Target, a bacterial rhodanese domain-containing protein (possibly one domain of a longer chain): MYEITPAEAKARLEAGEAKLIDVRERVEWETARIEGSELVPMGDLRQELQRLEALAEESLLVIVCHHGVRSLRVVNWLRSQGVDNCVSMAGGIERWSTQVDAAVPRY
Starting binder, an antibody Fv made of VH and VL: VH: QVQLQQSGAELMKPGASVKISCKATGYTFTDYYMEWVKQRPGHGLEWIGEIDPESGVPHYNEKFKGKATFTADKSSNTAYMQLSSLTSEDSAVYYCARELEEVGSGIGYWGQGTSVTVSS VL: DIKMTQSPSSMYASLGERVTITCKASQDVSKFVNWFQQKPGKSPKTLIYRASKLADGVPSRFSGSGSGQDYSLTISSLEYEDMGIYYCLQNYNYPWTFGSGTKLEIK

This is the structural model for those sequences.
Amino acid sequence: MYEITPAEAKARLEAGEAKLIDVRERVEWETARIEGSELVPMGDLRQELQRLEALAEESLLVIVCHHGVRSLRVVNWLRSQGVDNCVSMAGGIERWSTQVDAAVPRY
Amino acid sequence: QVQLQQSGAELMKPGASVKISCKATGYTFTDYYMEWVKQRPGHGLEWIGEIDPESGVPHYNEKFKGKATFTADKSSNTAYMQLSSLTSEDSAVYYCARELEEVGSGIGYWGQGTSVTVSS
Amino acid sequence: DIKMTQSPSSMYASLGERVTITCKASQDVSKFVNWFQQKPGKSPKTLIYRASKLADGVPSRFSGSGSGQDYSLTISSLEYEDMGIYYCLQNYNYPWTFGSGTKLEIK
């Protein structure tokens, strides 16, 4: 299972079972973000791999981007590196805004 | 098939500016960073920087800040690099490039190059 | 900036010979190393990514290895079409930096 819906991601986050990792750029994150998300831009992932592996041992990593395509690439990469406890949020921030929390702006 | 088609050769005078285009086809333009690379005869290859076409955010090699400016036009799937205040040191072949499909793969696909010649 | 010290700067080898080109990084680059081949008048062609992974369409006589600071490109049996200039690149940390190149000539 490589993807999770925004609704299921919300449930897992509220239960304390998951951590959100946002792989967009800082300006995008400052414009619109899911509360509690951690920003790790794609260009920084190489340096963050060991830390993300450690986080994944304790919680499901939910990787998010704008539309769910970049985040799915990130999940495929993380799993190829042995970090298996990760999923991409399908539809990204866009789908989160339309289906889960309208207070998160669309852009 | 991923293709990066660059604009043609430029003959420029010192002090001028030039804008090089890189049109992307065969993939979703906003899904990958675009890299820019300089090759000057006898000086090898230099990474100028990159741009995220989705957000428009550039990352410059500090050496090229103030010299190079990156933009991306999502409606035409085209990335641009502008070089300002041209000198003879800017005479080079400039490449746009993109990573392979795997995250962190560096540079996988190269444009054909754009020659810029700066003469007095 | 991470310096990539590439050696040799040029070399002369016979058809069928095993050829090795090296790059030493000024710090650990965690296998984020590309190798490129460039023929006169042509764009560089990517041979190897992530230190040891062969790009699609590249002949199996090319291989990459290394870890930490020390990386190499090997051509197991030199062919005439392998003449050109070879470059390494680290893409671990900004700014990305290239080696100075190795010109490979055939006797």

The site is a patch of helices and loops with a strongly mixed character. The target's R46, R70 and R73 supply positive charge, E25 and E28 supply negative charge, and M42, L45, V69, V74 and W77 offer greasy surface between them. H66 and H67 sit in a loop at the edge. Residues are numbered sequentially along each chain, so the numbers are not Kabat positions.

In the starting design, VH does most of the work. In CDR-H1, D31 packs on V69, Y32 packs on R73, and Y33 hydrogen-bonds to E25. In CDR-H2, D52 forms a salt bridge with R70, although it also sits near the like-charged E25 and E28, while E54 hydrogen-bonds to H66. In CDR-H3, E99 forms a salt bridge with R73, and V103 packs on R73 and W77. VL adds F32 and Y92, which pack on R46, and R50, which hydrogen-bonds to Q81.

The structures are predicted, and each effect below rests on a structure prediction model's score for the interface, not on a lab measurement.

The first design makes one replacement in CDR-H3, VH G104L. It ranks about level with the starting design, which therefore stays the reference. G104 has only a marginal contact with the target's R46, whereas L104 packs on M42, L45, R46 and W77. A larger nonpolar side chain plausibly suits this greasy area, but the added contact alone brings no predicted gain.

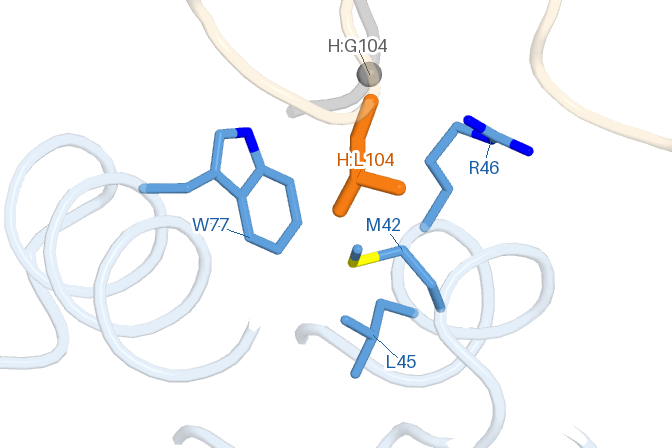
VH G104L near the target's M42, L45, R46 and W77, with the old side chain in gray, the new one in orange and the target's residues in blue. Each close-up shows one of several predicted models, with close polar atoms joined by dashes; the discussion ignores those that don't recur across predictions.

The next design combines four replacements: VH S55A in CDR-H2, VH E101D and G104L in CDR-H3, and VL N93K in CDR-L3. It ranks better than the starting design and becomes the best design so far. A55 keeps the packing of S55 on E25 and E28, D101 keeps the backbone hydrogen bond to R73, and K93 stays as marginal near Q47 as N93 was. L104 now packs on R46 and W77, while Y33 and V103 both gain packing on M42. G104L was neutral alone, so the gain belongs to the group, and the contacts don't say which member matters most.

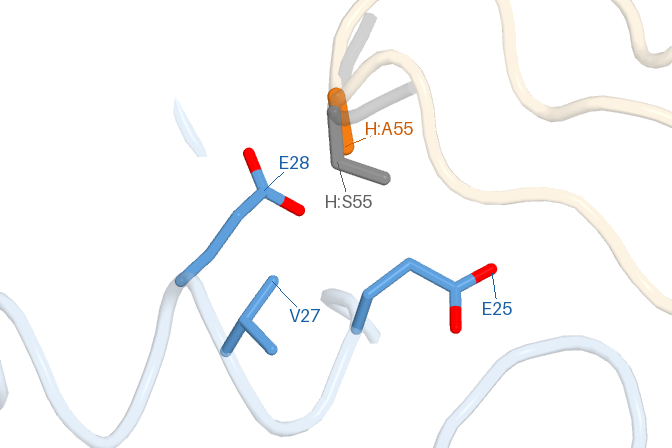
VH S55A near the target's E25, V27 and E28.

Now a single replacement in CDR-L3, VL Y92E. The modelled interface deteriorates badly, and the best design so far is kept. Y92 packs on R46 and Q47, and its backbone hydrogen-bonds to both. E92 keeps only the backbone bond to R46. A negative charge near R46 sounds attractive, but no salt bridge appears, and the lost aromatic packing probably costs more.

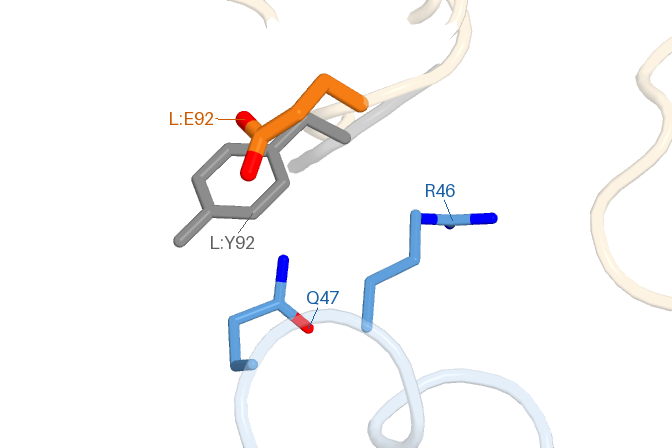
VL Y92E near the target's R46 and Q47.

Four replacements come together next: VH Y33R in CDR-H1, VH A55S in CDR-H2, VL F32L in CDR-L1 and VL W96F in CDR-L3. This design ranks worse than the best so far and is dropped. R33 gains a salt bridge with E25, as opposite charges should, but gives up the packing of Y33 on M42 and R70. L32 still packs on R46 but no longer on W77, where F32 reached both. S55 keeps the contacts of A55, and F96 gains packing on R46. The hydrogen bond from VL R50 to Q81 also disappears. The blame can't be divided among the four.

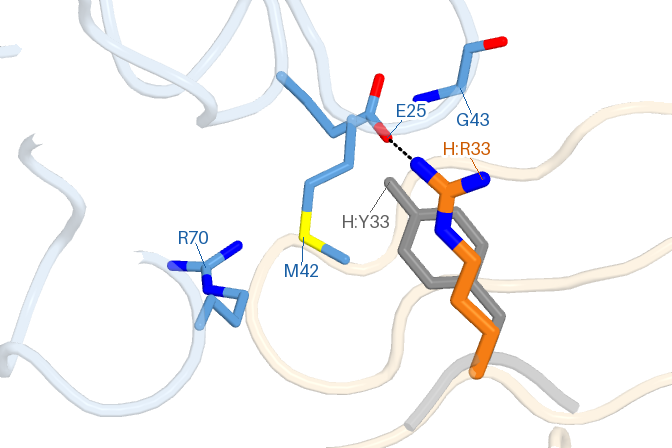
VH Y33R near the target's E25, M42, G43 and R70.

VH Y33H tests the same CDR-H1 position alone. It is strongly disfavored by the calculation, so Y33 stays. The tyrosine hydrogen-bonds to E25 and packs on M42 and R70, while H33 has only a slight contact with E25. The likely reason is size: histidine is smaller and leaves much of that surface uncovered.

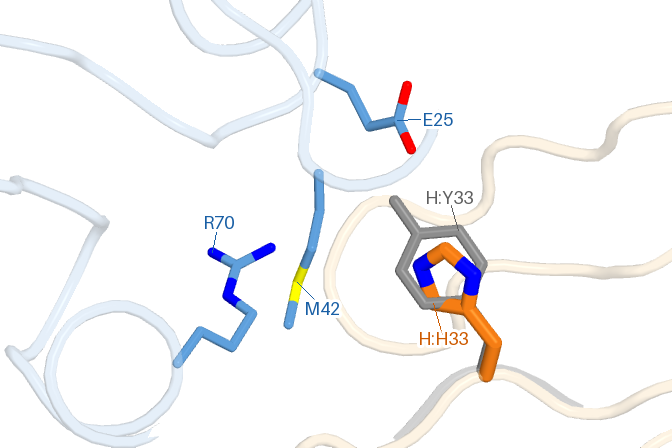
VH Y33H near the target's E25, M42 and R70.

Next door in CDR-H1, VH D31S is also tried alone. It is expected to be a weaker binder than the best design so far, which is retained. D31 packs on V69 and its backbone hydrogen-bonds to R73. S31 keeps the backbone bond but loses the packing. It also removes a negative charge from an arginine-rich neighborhood, which may contribute.

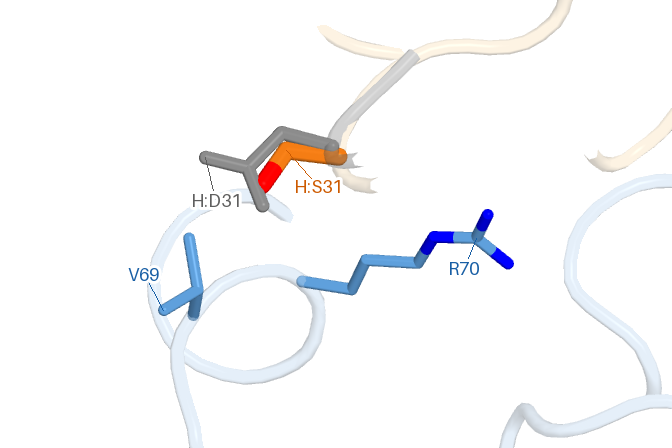
VH D31S near the target's V69 and R70.

VH D31W puts a large aromatic at that same position. This one ranks worse too, and D31 remains. W31 keeps both the packing on V69 and the backbone bond to R73, so lost contact at position 31 can't be the explanation here. What serine and tryptophan share is the missing negative charge, a plausible reason given R70 and R73 nearby. Elsewhere, the backbone bond from T30 to R70 is lost.

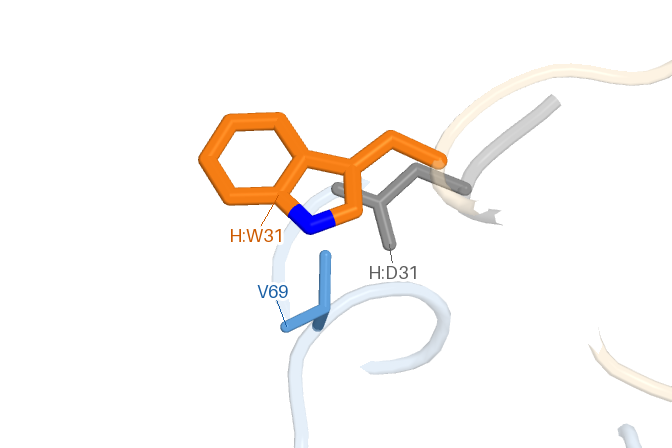
VH D31W near the target's V69.

Another group of four follows: VH Y33G in CDR-H1, VH L104Y in CDR-H3, and VL K93V and Y94P in CDR-L3. The calculation puts it about level with the best design so far, which isn't replaced. G33 has no steady contact with the target, and P94 loses the packing of Y94 on G43. V93 is as marginal near Q47 as K93. In contrast, Y104 packs on M42, L45, R46 and W77, and its side chain hydrogen-bonds to the backbone of M42. The new contacts at 104 may offset the losses at 33, but the group can't prove it.

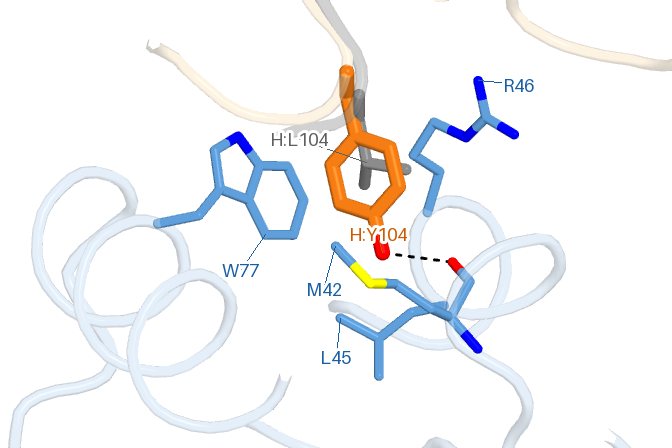
VH L104Y near the target's M42, L45, R46 and W77.

The next four replacements are VH Y33Q in CDR-H1, VH D101I and L104N in CDR-H3, and VL Y94L in CDR-L3. Together they rank far worse, and none is carried forward. Q33 has only a slight contact with E25. N104 hydrogen-bonds to R46 but no longer packs on W77, and L94 has no steady contact. I101 keeps the backbone bond to R73, so that bond doesn't explain the drop. A polar side chain is probably a poor match for W77, though the other changes may matter as much.

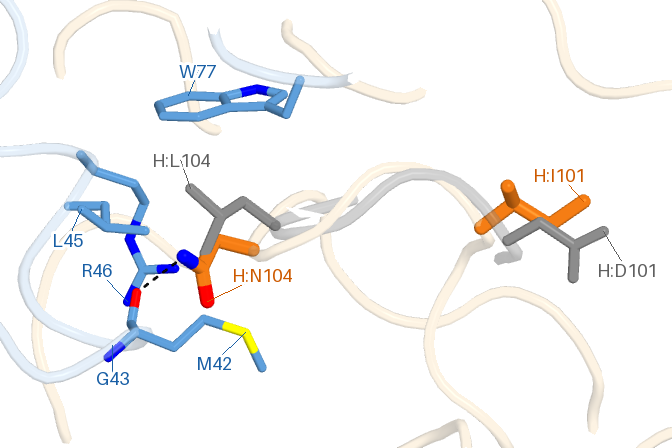
VH L104N and D101I near the target's M42, G43, L45, R46 and W77.

Back in CDR-L3, VL Y92Q is a single replacement. The modelled interface deteriorates, though less severely than with Y92E, and Y92 is kept. Q92 retains the backbone hydrogen bonds to both R46 and Q47 but loses the side-chain packing on them. This points to the aromatic ring as a useful part of Y92, beyond what its backbone provides.

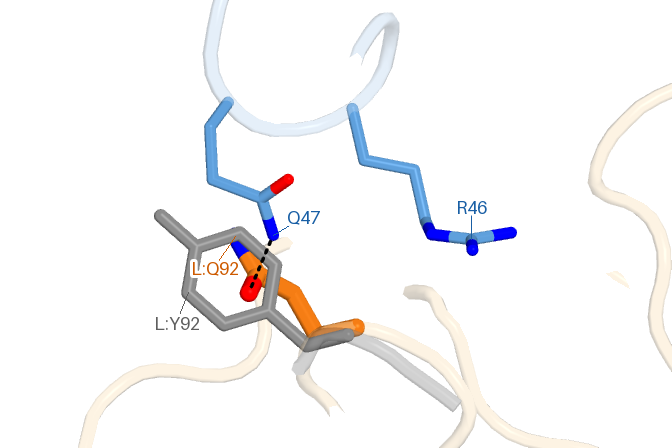
VL Y92Q near the target's R46 and Q47.

VH alone changes in the following design, with E54K and V57Y in CDR-H2 and E99D and L104N in CDR-H3. It is predicted to be a far weaker binder, so the best design so far stands. K54 packs on H66 and R70 but loses the hydrogen bond to H66 and the salt bridge with R70. D99 no longer reaches R73, perhaps because aspartate is shorter than glutamate. Y57 adds packing on V27, and N104 holds on to R46 and W77. Two lost salt bridges are a reasonable suspicion, not an isolated cause.

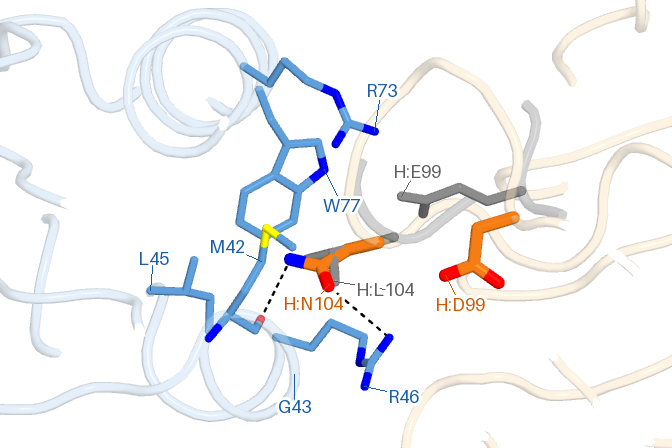
VH L104N and E99D near the target's M42, G43, L45, R46, R73 and W77.

VL Y92A cuts the same CDR-L3 side chain down to a methyl group. It ranks far worse, and the tyrosine stays. A92 has only slight contact with R46 and Q47, without the packing or the backbone hydrogen bonds. No other contact is listed as changing, so the loss at this position is the natural explanation.

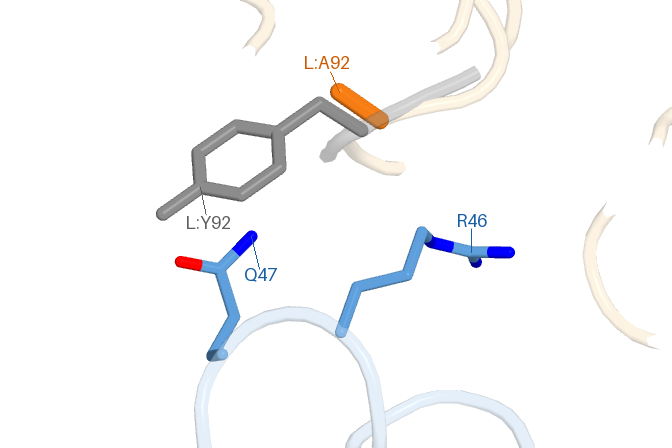
VL Y92A near the target's R46 and Q47.

Another VH-only group holds Y33F in CDR-H1, A55S in CDR-H2, and L100N and V103L in CDR-H3. The calculation disfavors it heavily, and the best design so far is unchanged. F33 lacks the hydroxyl of tyrosine, and both the hydrogen bond to E25 and the packing on M42 and R70 are gone. L103 actually adds packing on V74, while N100 remains as marginal near R73 as L100. S55 keeps E28 but not E25, and D52 also stops packing on E25. Weaker engagement of E25 is a plausible reason, shared among several replacements.

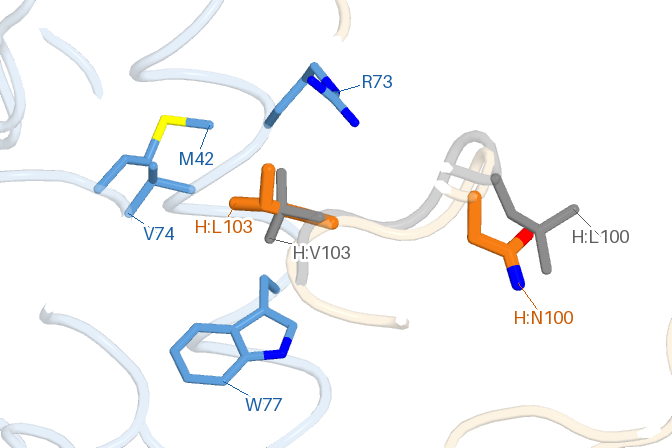
VH V103L and L100N near the target's M42, R73, V74 and W77.

Next come VH Y33V in CDR-H1, VH D52E in CDR-H2, VH E99L in CDR-H3 and VL Y92F in CDR-L3. The result ranks far worse than the best design so far and is set aside. V33 and L99 have no steady contact, so the salt bridge from E99 to R73 is gone. E52 has the same charge as D52 but makes only slight contact with E25 and R70, without the salt bridge. F92 keeps the packing on R46 and Q47 but loses both backbone hydrogen bonds. With so many contacts lost at once, no single replacement can be blamed.

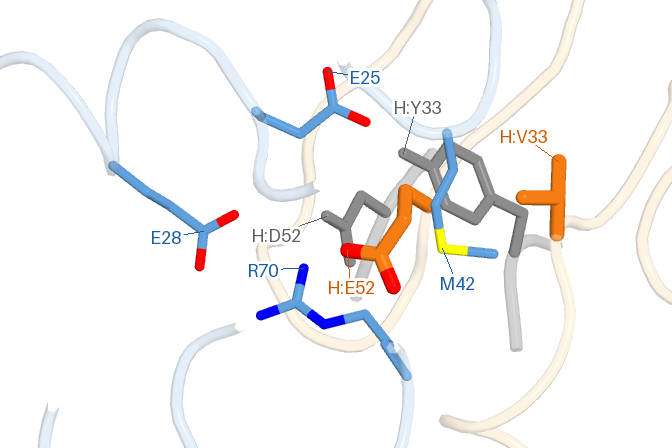
VH D52E and Y33V near the target's E25, E28, M42 and R70.

VH P53T is a lone replacement in CDR-H2. It ranks better and becomes the best design so far, so T53 is carried forward. P53 has no steady contact with the target, and T53 only grazes R70. Its neighbor E54 gains packing on H66, while Y33 loses its packing on M42. These modest shifts don't clearly explain the improvement.

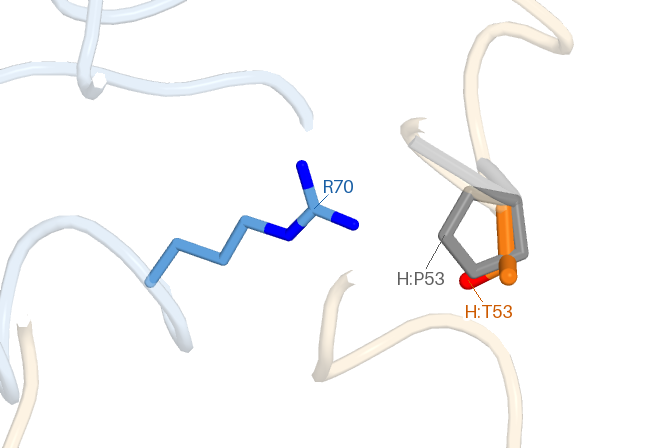
VH P53T near the target's R70.

From that new reference, the next design combines VH T53P and A55S in CDR-H2, VH D101E in CDR-H3 and VL V29I in CDR-L1. The first three restore starting residues. It is predicted to bind far more weakly, so T53, A55 and D101 all stay. S55 still packs on E28, E101 keeps the backbone bond to R73, and neither V29 nor I29 has a steady contact. The visible losses are elsewhere: Y33 stops packing on R70, D52 on E25 and E54 on H66. The contacts don't show which replacement sets this off.

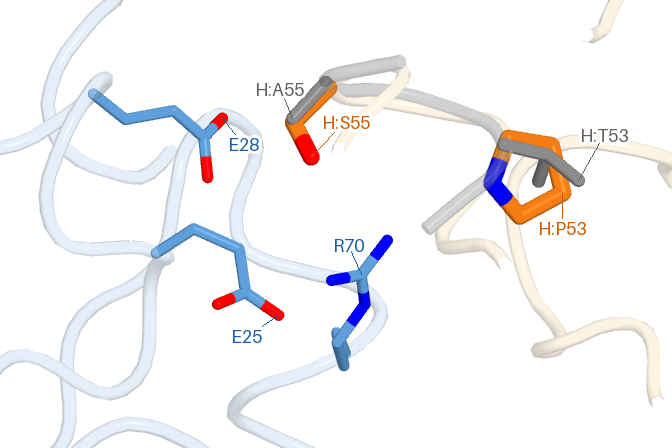
VH A55S and T53P near the target's E25, E28 and R70.

Four more replacements are VH Y32D in CDR-H1, VH V103M and L104M in CDR-H3, and VL R50T in CDR-L2. This combination ranks worse than the best design so far and is not adopted. D32 gains a salt bridge with R73, but E99 shifts its own from R73 to R46. M103 adds V74 to its packing, and M104 matches L104. Meanwhile, T50 loses the hydrogen bond of R50 to Q81, and E102 no longer packs on W77. The smaller, uncharged T50 may contribute to the drop, but the group doesn't isolate it.

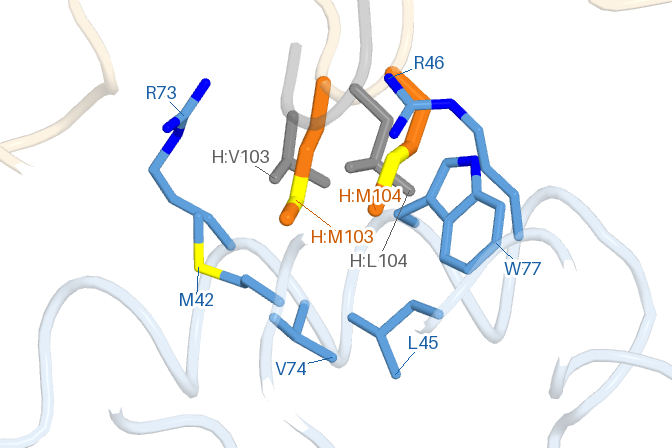
VH V103M and L104M near the target's M42, L45, R46, R73, V74 and W77.

The following design carries VH Y33W in CDR-H1, VH E54T and A55K in CDR-H2, and VH L100W in CDR-H3. The modelled interface is far worse, and the best design so far holds. W33 packs on M42 and R70 but lacks the hydrogen bond of Y33 to E25. T54 has no steady contact, so the link from E54 to H66 is lost. K55 compensates in part, with a salt bridge to E28 and a hydrogen bond to H66. W100 is no closer to R73 than L100. Losing the acid at 54 may hurt, but the four changes can't be separated.

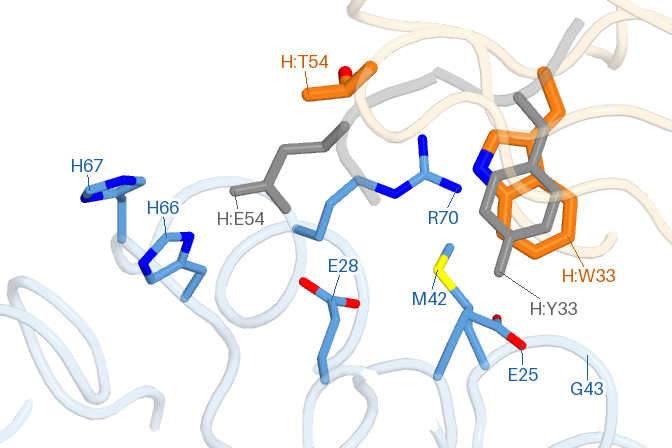
VH Y33W and E54T near the target's E25, E28, M42, G43, H66, H67 and R70.

The overall best is therefore the design with VH P53T, S55A, E101D and G104L plus VL N93K, and it is predicted to rank far better than the starting one: VH: QVQLQQSGAELMKPGASVKISCKATGYTFTDYYMEWVKQRPGHGLEWIGEIDTEAGVPHYNEKFKGKATFTADKSSNTAYMQLSSLTSEDSAVYYCARELDEVLSGIGYWGQGTSVTVSS VL: DIKMTQSPSSMYASLGERVTITCKASQDVSKFVNWFQQKPGKSPKTLIYRASKLADGVPSRFSGSGSGQDYSLTISSLEYEDMGIYYCLQNYKYPWTFGSGTKLEIK

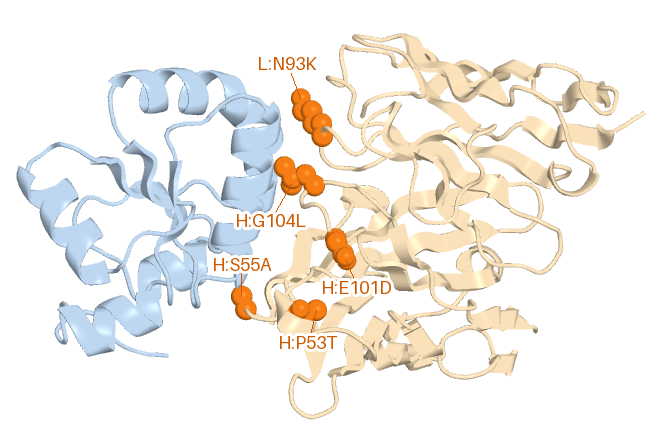
The whole final complex, with the target in pale blue, the binder in pale orange, and the side chains that differ from the start shown as orange spheres.

What this target seems to want is a binder that matches its charges and also covers its greasy surface. The clearest lesson is at VL 92, where the predictions favor tyrosine: glutamate, glutamine and alanine each lose out alone. Phenylalanine also appears in a losing group, but that doesn't isolate the hydroxyl. At VH 31 they favor aspartate, since serine and tryptophan both rank worse alone.

VH 33 favors a tyrosine that can both pack and hydrogen-bond to E25. Histidine alone is much worse, though glycine in a group that also carries L104Y comes out level, so the position may tolerate change if contact is made up elsewhere. At VH 104, a sizable side chain that packs on R46 and W77 looks sensible. Leucine is neutral alone, tyrosine sits in a level group, and asparagine appears only in groups that rank far worse.

Acids at VH 52, 54 and 99 face R70, H66 and R73, and the predictions favor keeping them, though their replacements were tested only in groups. VH 53 favors threonine over proline, for reasons the contacts leave open. The support for A55, D101 and K93 comes from groups alone. The main things to avoid are stripping the aromatic ring from VL 92, removing the negative charge at VH 31, and assuming that a new salt bridge or extra packing will by itself improve the predicted binding.